# A nanobody against glycine cleavage system H protein

The nanobody covers a surface near the C-terminus of the glycine cleavage system H protein from Ruthia magnifica subsp. Calyptogena magnifica. Here an acidic loop runs into a helix with exposed nonpolar side chains, beside a polar stretch from near the N-terminus. All structures and binding effects described here are predicted by computation, not measured.

Target sequence: MSEIRDDRQYTQTHEWILDHGDGTYTMGITDHAQALLGDMVFVELPNIDDEVSIEDEFCVVESVKAASGVYAPADLQIIKVNKALDDEPELINYSCYDDGWLVKFKSHSVDDLMNVAVYAQILD

Starting nanobody: QLQLVESGGGLVQAGGSLRLSCTASGSIGLMGWFRQGPGKEREFVAVIFWRTGTTYYVDSVKGRFTISRDNAKNTLYLQMNSLKSEDTAVYYCAAESPEDPLALYWGKGTRVTVSS

Predicted starting complex, target first:
Amino acid sequence: MSEIRDDRQYTQTHEWILDHGDGTYTMGITDHAQALLGDMVFVELPNIDDEVSIEDEFCVVESVKAASGVYAPADLQIIKVNKALDDEPELINYSCYDDGWLVKFKSHSVDDLMNVAVYAQILD
Amino acid sequence: QLQLVESGGGLVQAGGSLRLSCTASGSIGLMGWFRQGPGKEREFVAVIFWRTGTTYYVDSVKGRFTISRDNAKNTLYLQMNSLKSEDTAVYYCAAESPEDPLALYWGKGTRVTVSS
């Protein structure tokens, strides 16, 4: 069974979104997604201040088995990237919900998110 | 607190059709249907995202069930066609509210029995 946290919301494409309540958000991939991808070898992170439209690819995670795009859940602006992933992409495998975060961004709102109970059922 | 009231359950012969309804008392982010068959755990059936109308279904009902919404009536529907005995369950309406998005609200359920 994949781990799923109850303090954040989820996308249909297996990203987690943590709402800080001030118009800023943290985003990463779920335990389910990292388990499917396998051992991470590279992360292509966006640049700070990048403006990204909803559904555009802005980040790539690459494992020994596959590469997967990460798509914007809303119109957003990147405010921080996890530089630790340049040296230690396996943080996504070990700590996808904590140290393995991908980006922080600001947005007016993020729609079409699932809470833990709904996401857990989608995984079945 | 968001309240959900289901209706439309009943007894139907295999191959038949049934339409479930669920009316919500407030603002909705998403709504969906779950079901619990005899001796089984509750399982996901279908969900619709309220703003965009995007839908998602469990594989076992694809092509047979259609989820839809009526914004004016704040009401969710599940059109169930080509019913099978395996669809026998209590069907629960569930919703997320944009005002409390970490909570999932549940109706009391409506029973569907599919006879051979």

Each chain is numbered sequentially, without an antibody numbering scheme, and residues belong to the nanobody unless marked as the target's. Of the three binding loops, CDR1 lies against target Met114, CDR2 meets target Asp111 and Asp112, and CDR3 reaches from target Asp7 to Val118. Each mutant is made from and compared with the current lead, initially the starting nanobody.

## The loops around target Met114 and Gln9

The mutant p.Leu30His + p.Pro101Asn replaces a CDR1 leucine resting on target Met114 and a CDR3 proline lying against target Gln9. It is predicted to weaken binding greatly. No reliable bound structure emerges, and the two effects cannot be separated in this mutant.

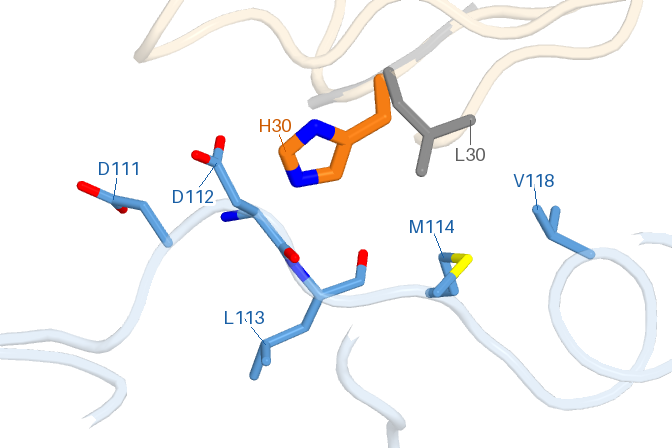
The substitution p.Leu30His is overlaid on the earlier pose, with the old side chain gray, the new one orange, and target Asp111 to Met114 and Val118 blue. These views use one predicted model apiece and draw its polar contacts as dashes; the description keeps to bonds found in a majority of the models.

Alone, p.Pro101Asn changes the contact with target Gln9 while sparing Leu30. It too underperforms badly in silico. Its placement on the target is uncertain, but proline restricts the backbone and may hold CDR3 in a shape that fits.

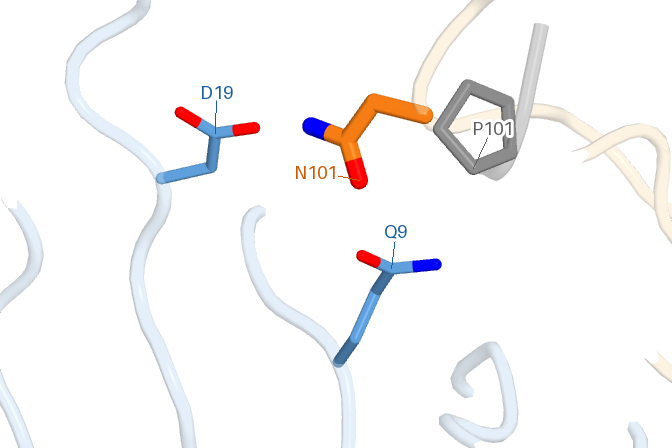
The substitution p.Pro101Asn is shown with target Gln9 and Asp19.

In p.Leu30Tyr, an aromatic ring replaces the leucine touching target Met114. Predicted binding is much weaker. The complex cannot be modelled with confidence, so crowding by the larger side chain is only a possibility.

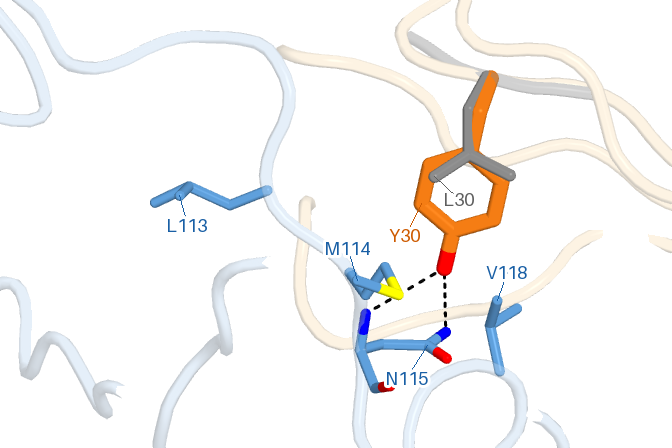
Target Leu113, Met114, Asn115 and Val118 are drawn around p.Leu30Tyr.

The substitution p.Phe49Arg alters the CDR2 ring that sits against target Gln12, Asp112 and Met114. The mutant underperforms by a wide margin in silico, with no dependable pose. Despite the acidic residues nearby, this spot probably suits a flat nonpolar face more than a flexible positive side chain.

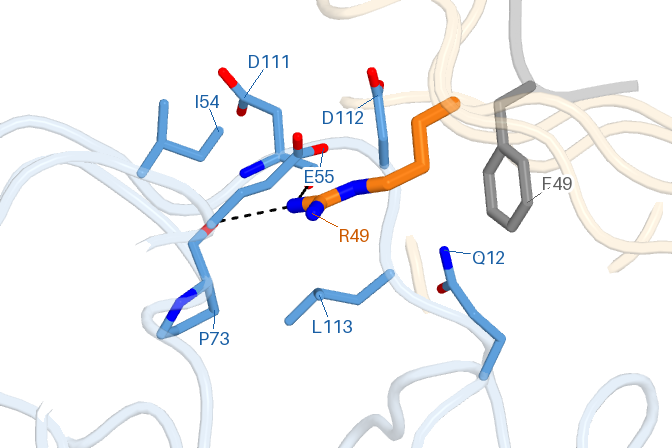
The view of p.Phe49Arg includes target Gln12, Asp111, Asp112 and Leu113.

In CDR3, p.Glu96Phe replaces a glutamate that touches target Met114 and Asn115 and hydrogen-bonds to the latter's backbone. It is predicted to weaken binding sharply. The bound arrangement is unresolved, though a bulky ring may fit poorly so close to the target's main chain.

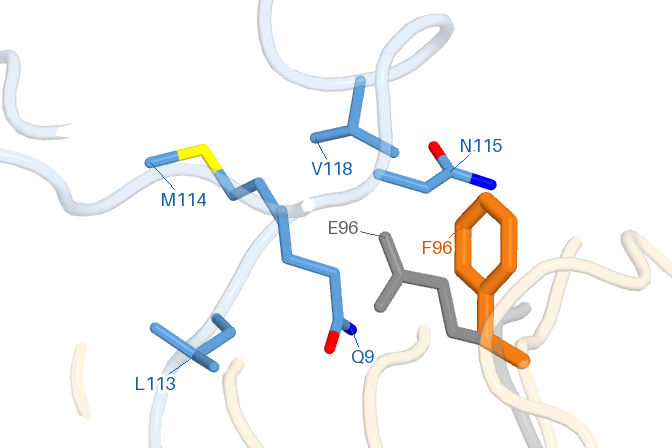
The substitution p.Glu96Phe appears with target Gln9, Met114 and Asn115.

## The edges of the site and the target helix

The mutant p.Gly29Gln + p.Tyr56Arg changes a CDR1 glycine with no consistent target contact and, at the end of CDR2, a tyrosine resting on target Ile122. It outperforms the starting nanobody in silico and becomes the current lead. Gln29 grazes target Gln9 and Leu113, Arg56 touches target Gln12 as well as Ile122, and Thr54 gains a hydrogen bond to target Asp112. Broader polar contact may account for the gain, but neither substitution can be credited alone.

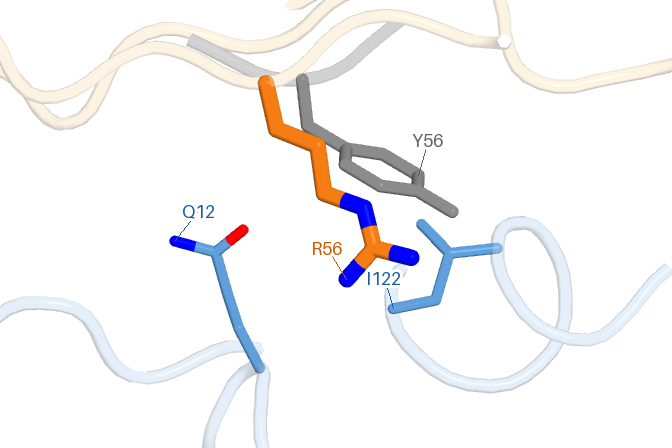
The substitution p.Tyr56Arg is shown with target Gln12 and Ile122.

In this lead, p.Glu96Tyr replaces a glutamate that now also touches target Val118. Modelled binding is far weaker. Tyr96 hydrogen-bonds to the backbone of target Leu113 and Asn115, but Ala103 loses its backbone hydrogen bond to target Asn115. Making room for the ring may displace the rest of CDR3.

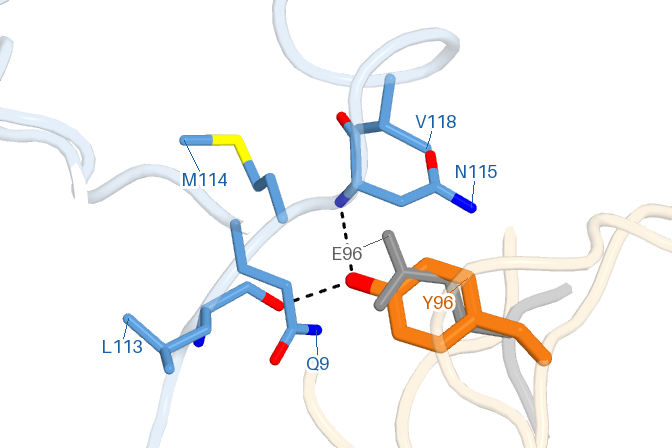
Target Leu113, Met114 and Asn115 are among the residues drawn around p.Glu96Tyr.

With p.Leu104Asp, a carboxylate replaces the CDR3 leucine covering Ala117 and Val118 of the target helix. This mutant severely underperforms in silico and cannot be placed reliably. Burying a charge against nonpolar side chains costs hydration with little in return, a likely reason for the loss.

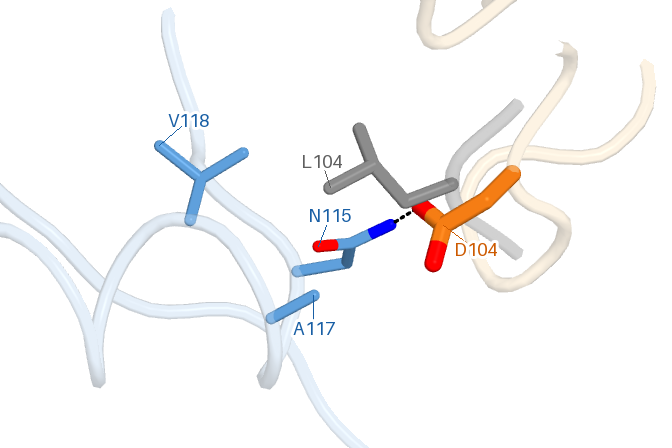
The substitution p.Leu104Asp appears with target Asn115, Ala117 and Val118.

The pair p.Leu30Thr + p.Arg56Phe alters the leucine, now against target Val118, and the arginine spanning target Gln12 and Ile122. Together they are predicted to weaken binding greatly, and the pose is uncertain. Less nonpolar surface at position 30, lost polarity at position 56, or both could be responsible.

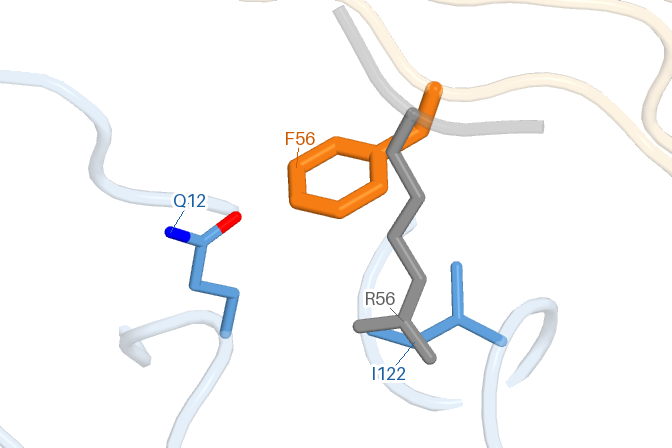
Target Gln12 and Ile122 are drawn with p.Arg56Phe.

## Along the target loop from Asp111 to Asn115

The substitution p.Glu96Arg reverses the charge beside target Met114, Asn115 and Val118. In silico it underperforms heavily, yielding no trustworthy complex. Since uncharged phenylalanine and tyrosine also fare poorly here, size is a simpler explanation than charge.

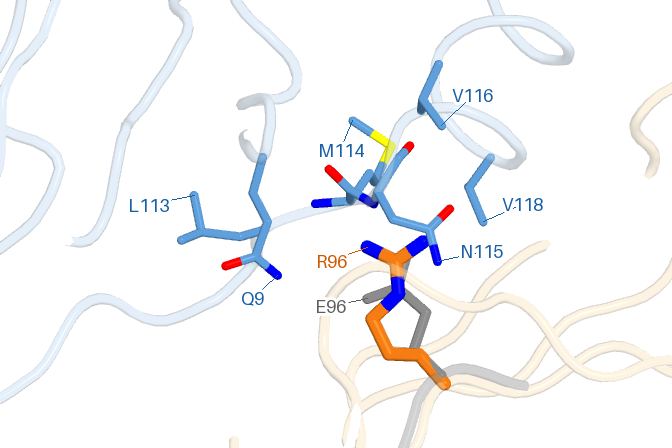
The substitution p.Glu96Arg is overlaid on the earlier pose near target Gln9, Leu113 to Val116, and Val118.

In CDR2, p.Thr52His replaces a threonine that touches target Asp111 and hydrogen-bonds to target Asp112. It is predicted to weaken binding, though less drastically. His52 still meets target Asp111, but neither it nor Thr54 bonds to target Asp112. The small hydroxyl side chain apparently supports a network that the larger ring does not.

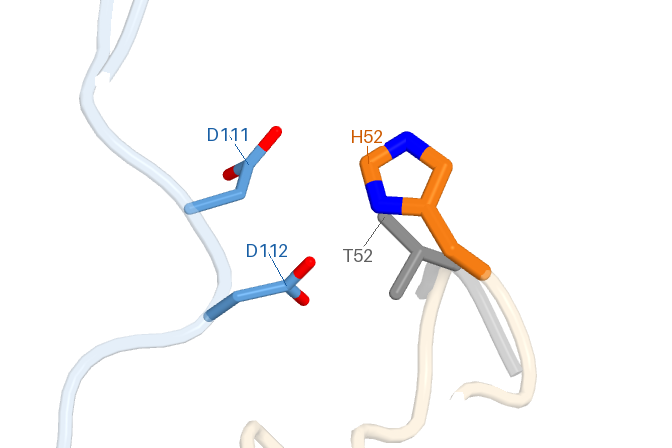
The substitution p.Thr52His is shown with target Asp111 and Asp112.

The mutant p.Glu96Val shortens the side chain that bonds to the backbone of target Asn115 and removes its charge. Predicted binding is essentially unchanged, and the current lead keeps glutamate. Val96 only brushes target Asn115 and Val118, while Phe44 loses contact with target Gln121, and Leu102 with target Asp7 and Arg8. These losses do not explain the even result, although shedding a partly buried charge might offset them.

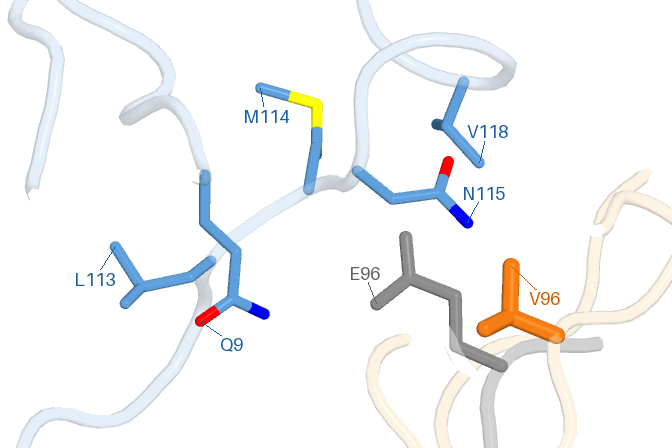
The view of p.Glu96Val includes target Met114, Asn115 and Val118.

In p.Leu30Ile, the leucine against target Val118 gives way to its isomer. The mutant underperforms dramatically in silico and has no well-defined bound position. Isoleucine is similarly nonpolar but branches nearer the backbone, so this result and the one for tyrosine suggest that leucine's shape matters.

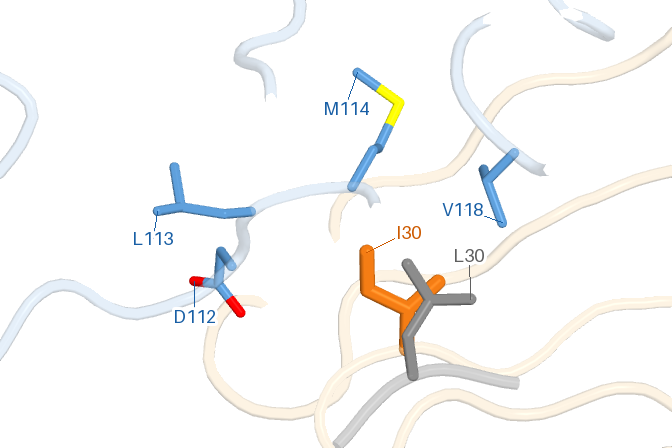
Target Asp112, Leu113, Met114 and Val118 are drawn around p.Leu30Ile.

The substitution p.Pro101Glu removes a proline whose backbone, in the current lead, hydrogen-bonds to target Asn115. A large weakening of binding is predicted. Glu101 touches target Gln9 and bonds to it through its own backbone, but lies near the negative target Asp19, and Thr54 loses its bond to target Asp112. Repulsion may add to a loss of loop rigidity shared with the asparagine mutant.

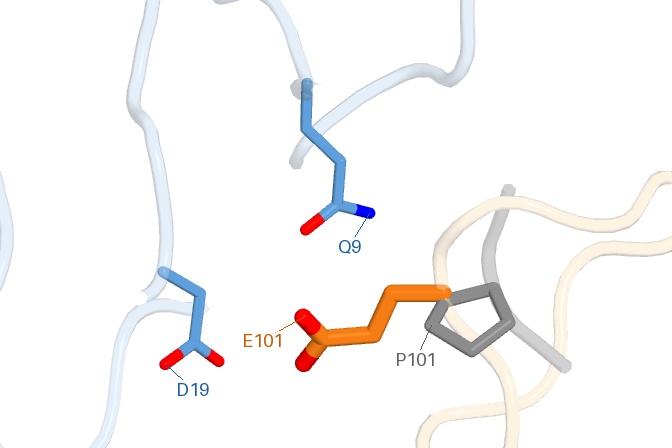
The substitution p.Pro101Glu appears with target Gln9 and Asp19.

In p.Arg51Glu, glutamate replaces the CDR2 arginine that forms a salt bridge with target Asp111. This falls far short of the current lead in silico. Glu51 sits close to the same aspartate, presumably turning attraction into repulsion.

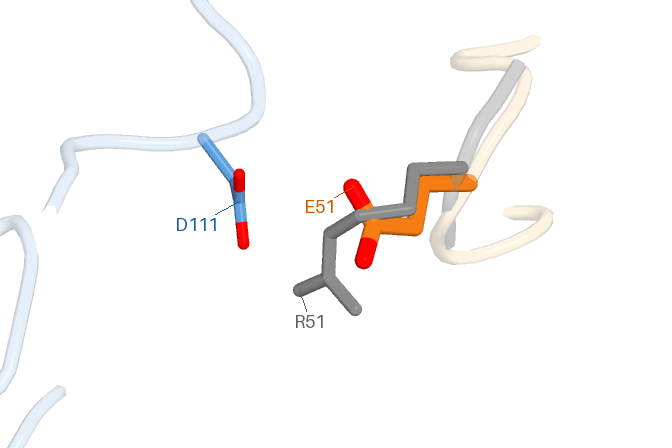
Target Asp111 is drawn with p.Arg51Glu.

## CDR3 and the surface between target Gln9 and Asn115

The substitution p.Glu96Gln turns the carboxylate beside target Met114, Asn115 and Val118 into an amide. It is predicted to strengthen binding and joins Gln29 and Arg56 in the current lead. Gln96 hydrogen-bonds to the backbone of target Leu113 and Asn115, and Leu30 regains contact with target Met114. A neutral amide can both donate and accept hydrogen bonds, which suits an exposed main chain. Tyrosine reaches the same partners, so glutamine's advantage probably lies in doing so without extra bulk.

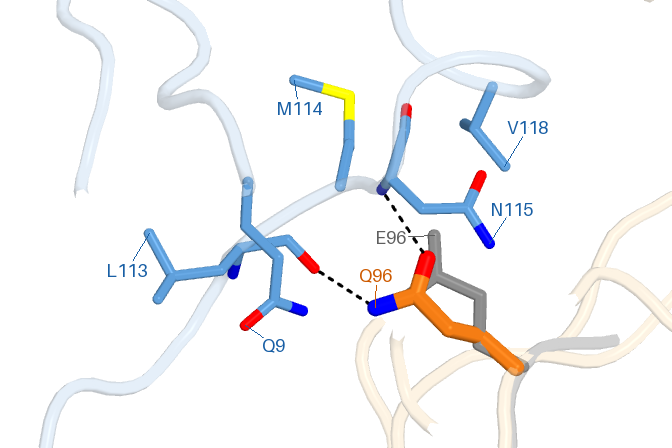
The view of p.Glu96Gln includes target Gln9, Leu113, Met114 and Asn115.

Nearby, p.Pro98Thr replaces a CDR3 proline that makes no lasting contact with the target. The mutant outperforms the current lead in silico and takes its place. Thr98 makes no lasting contact either, yet Gln29 gains a hydrogen bond to the backbone of target Leu113, Gln96 bonds to target Gln9, and Pro101 settles against that same residue. Leu30 loses its contact with target Met114. The benefit appears indirect, perhaps because a freer backbone lets the loops reseat.

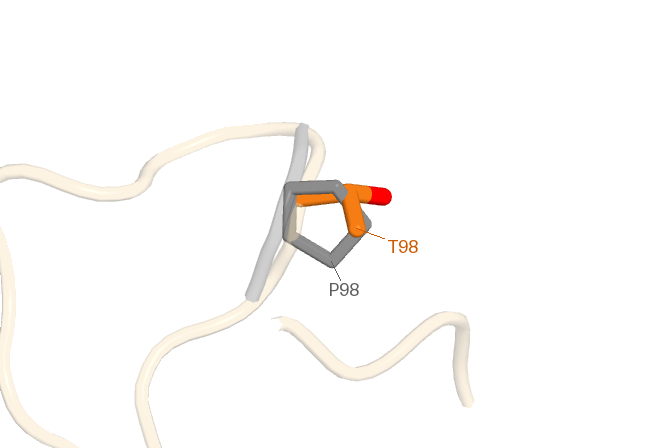
The substitution p.Pro98Thr is shown with no target residue near enough to draw.

## The whole interface

The best design of the series is p.Gly29Gln + p.Tyr56Arg + p.Glu96Gln + p.Pro98Thr. It far outperforms the starting nanobody in silico, and its interface is modelled with confidence.

Final nanobody: QLQLVESGGGLVQAGGSLRLSCTASGSIQLMGWFRQGPGKEREFVAVIFWRTGTTRYVDSVKGRFTISRDNAKNTLYLQMNSLKSEDTAVYYCAAQSTEDPLALYWGKGTRVTVSS

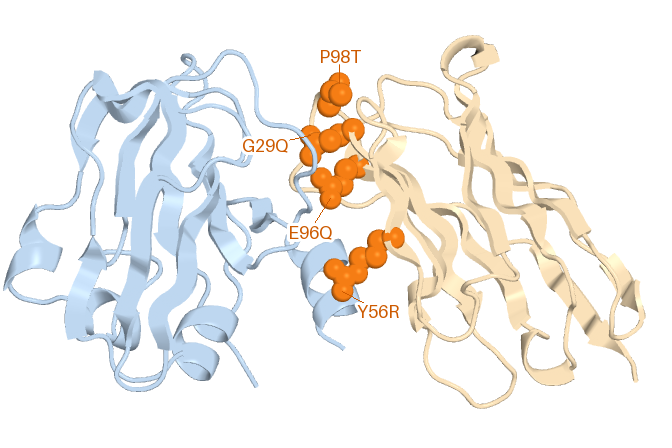
The final complex shows the target in pale blue and the nanobody in pale orange, with the substituted side chains as orange spheres.

Along the target loop, the predictions favor closely matched polar groups: a positive Arg51 for target Asp111, the small hydroxyl side chains of Thr52 and Thr54 for target Asp112, and a neutral, medium-sized Gln96 between target Gln9 and Asn115. The backbone of residues 101 to 103 also bonds to target Asn115, and this loop does best with proline at 101 and threonine at 98. Gln29 and Arg56, favored as a pair, extend the hydrogen bonding to target Gln9, Leu113 and Gln12.

They also favor keeping the nonpolar contacts: Phe49 against target Met114 and its neighbors, Leu30 against target Val118, and Leu104 across target Ala117 and Val118. Framework residues Phe34 and Phe44 meet target Gln121, although neither is varied here. The predictions argue against acidic side chains at 51, 101 or 104, bulky ones at 96, arginine at 49, histidine at 52, and even a modest change of shape at 30.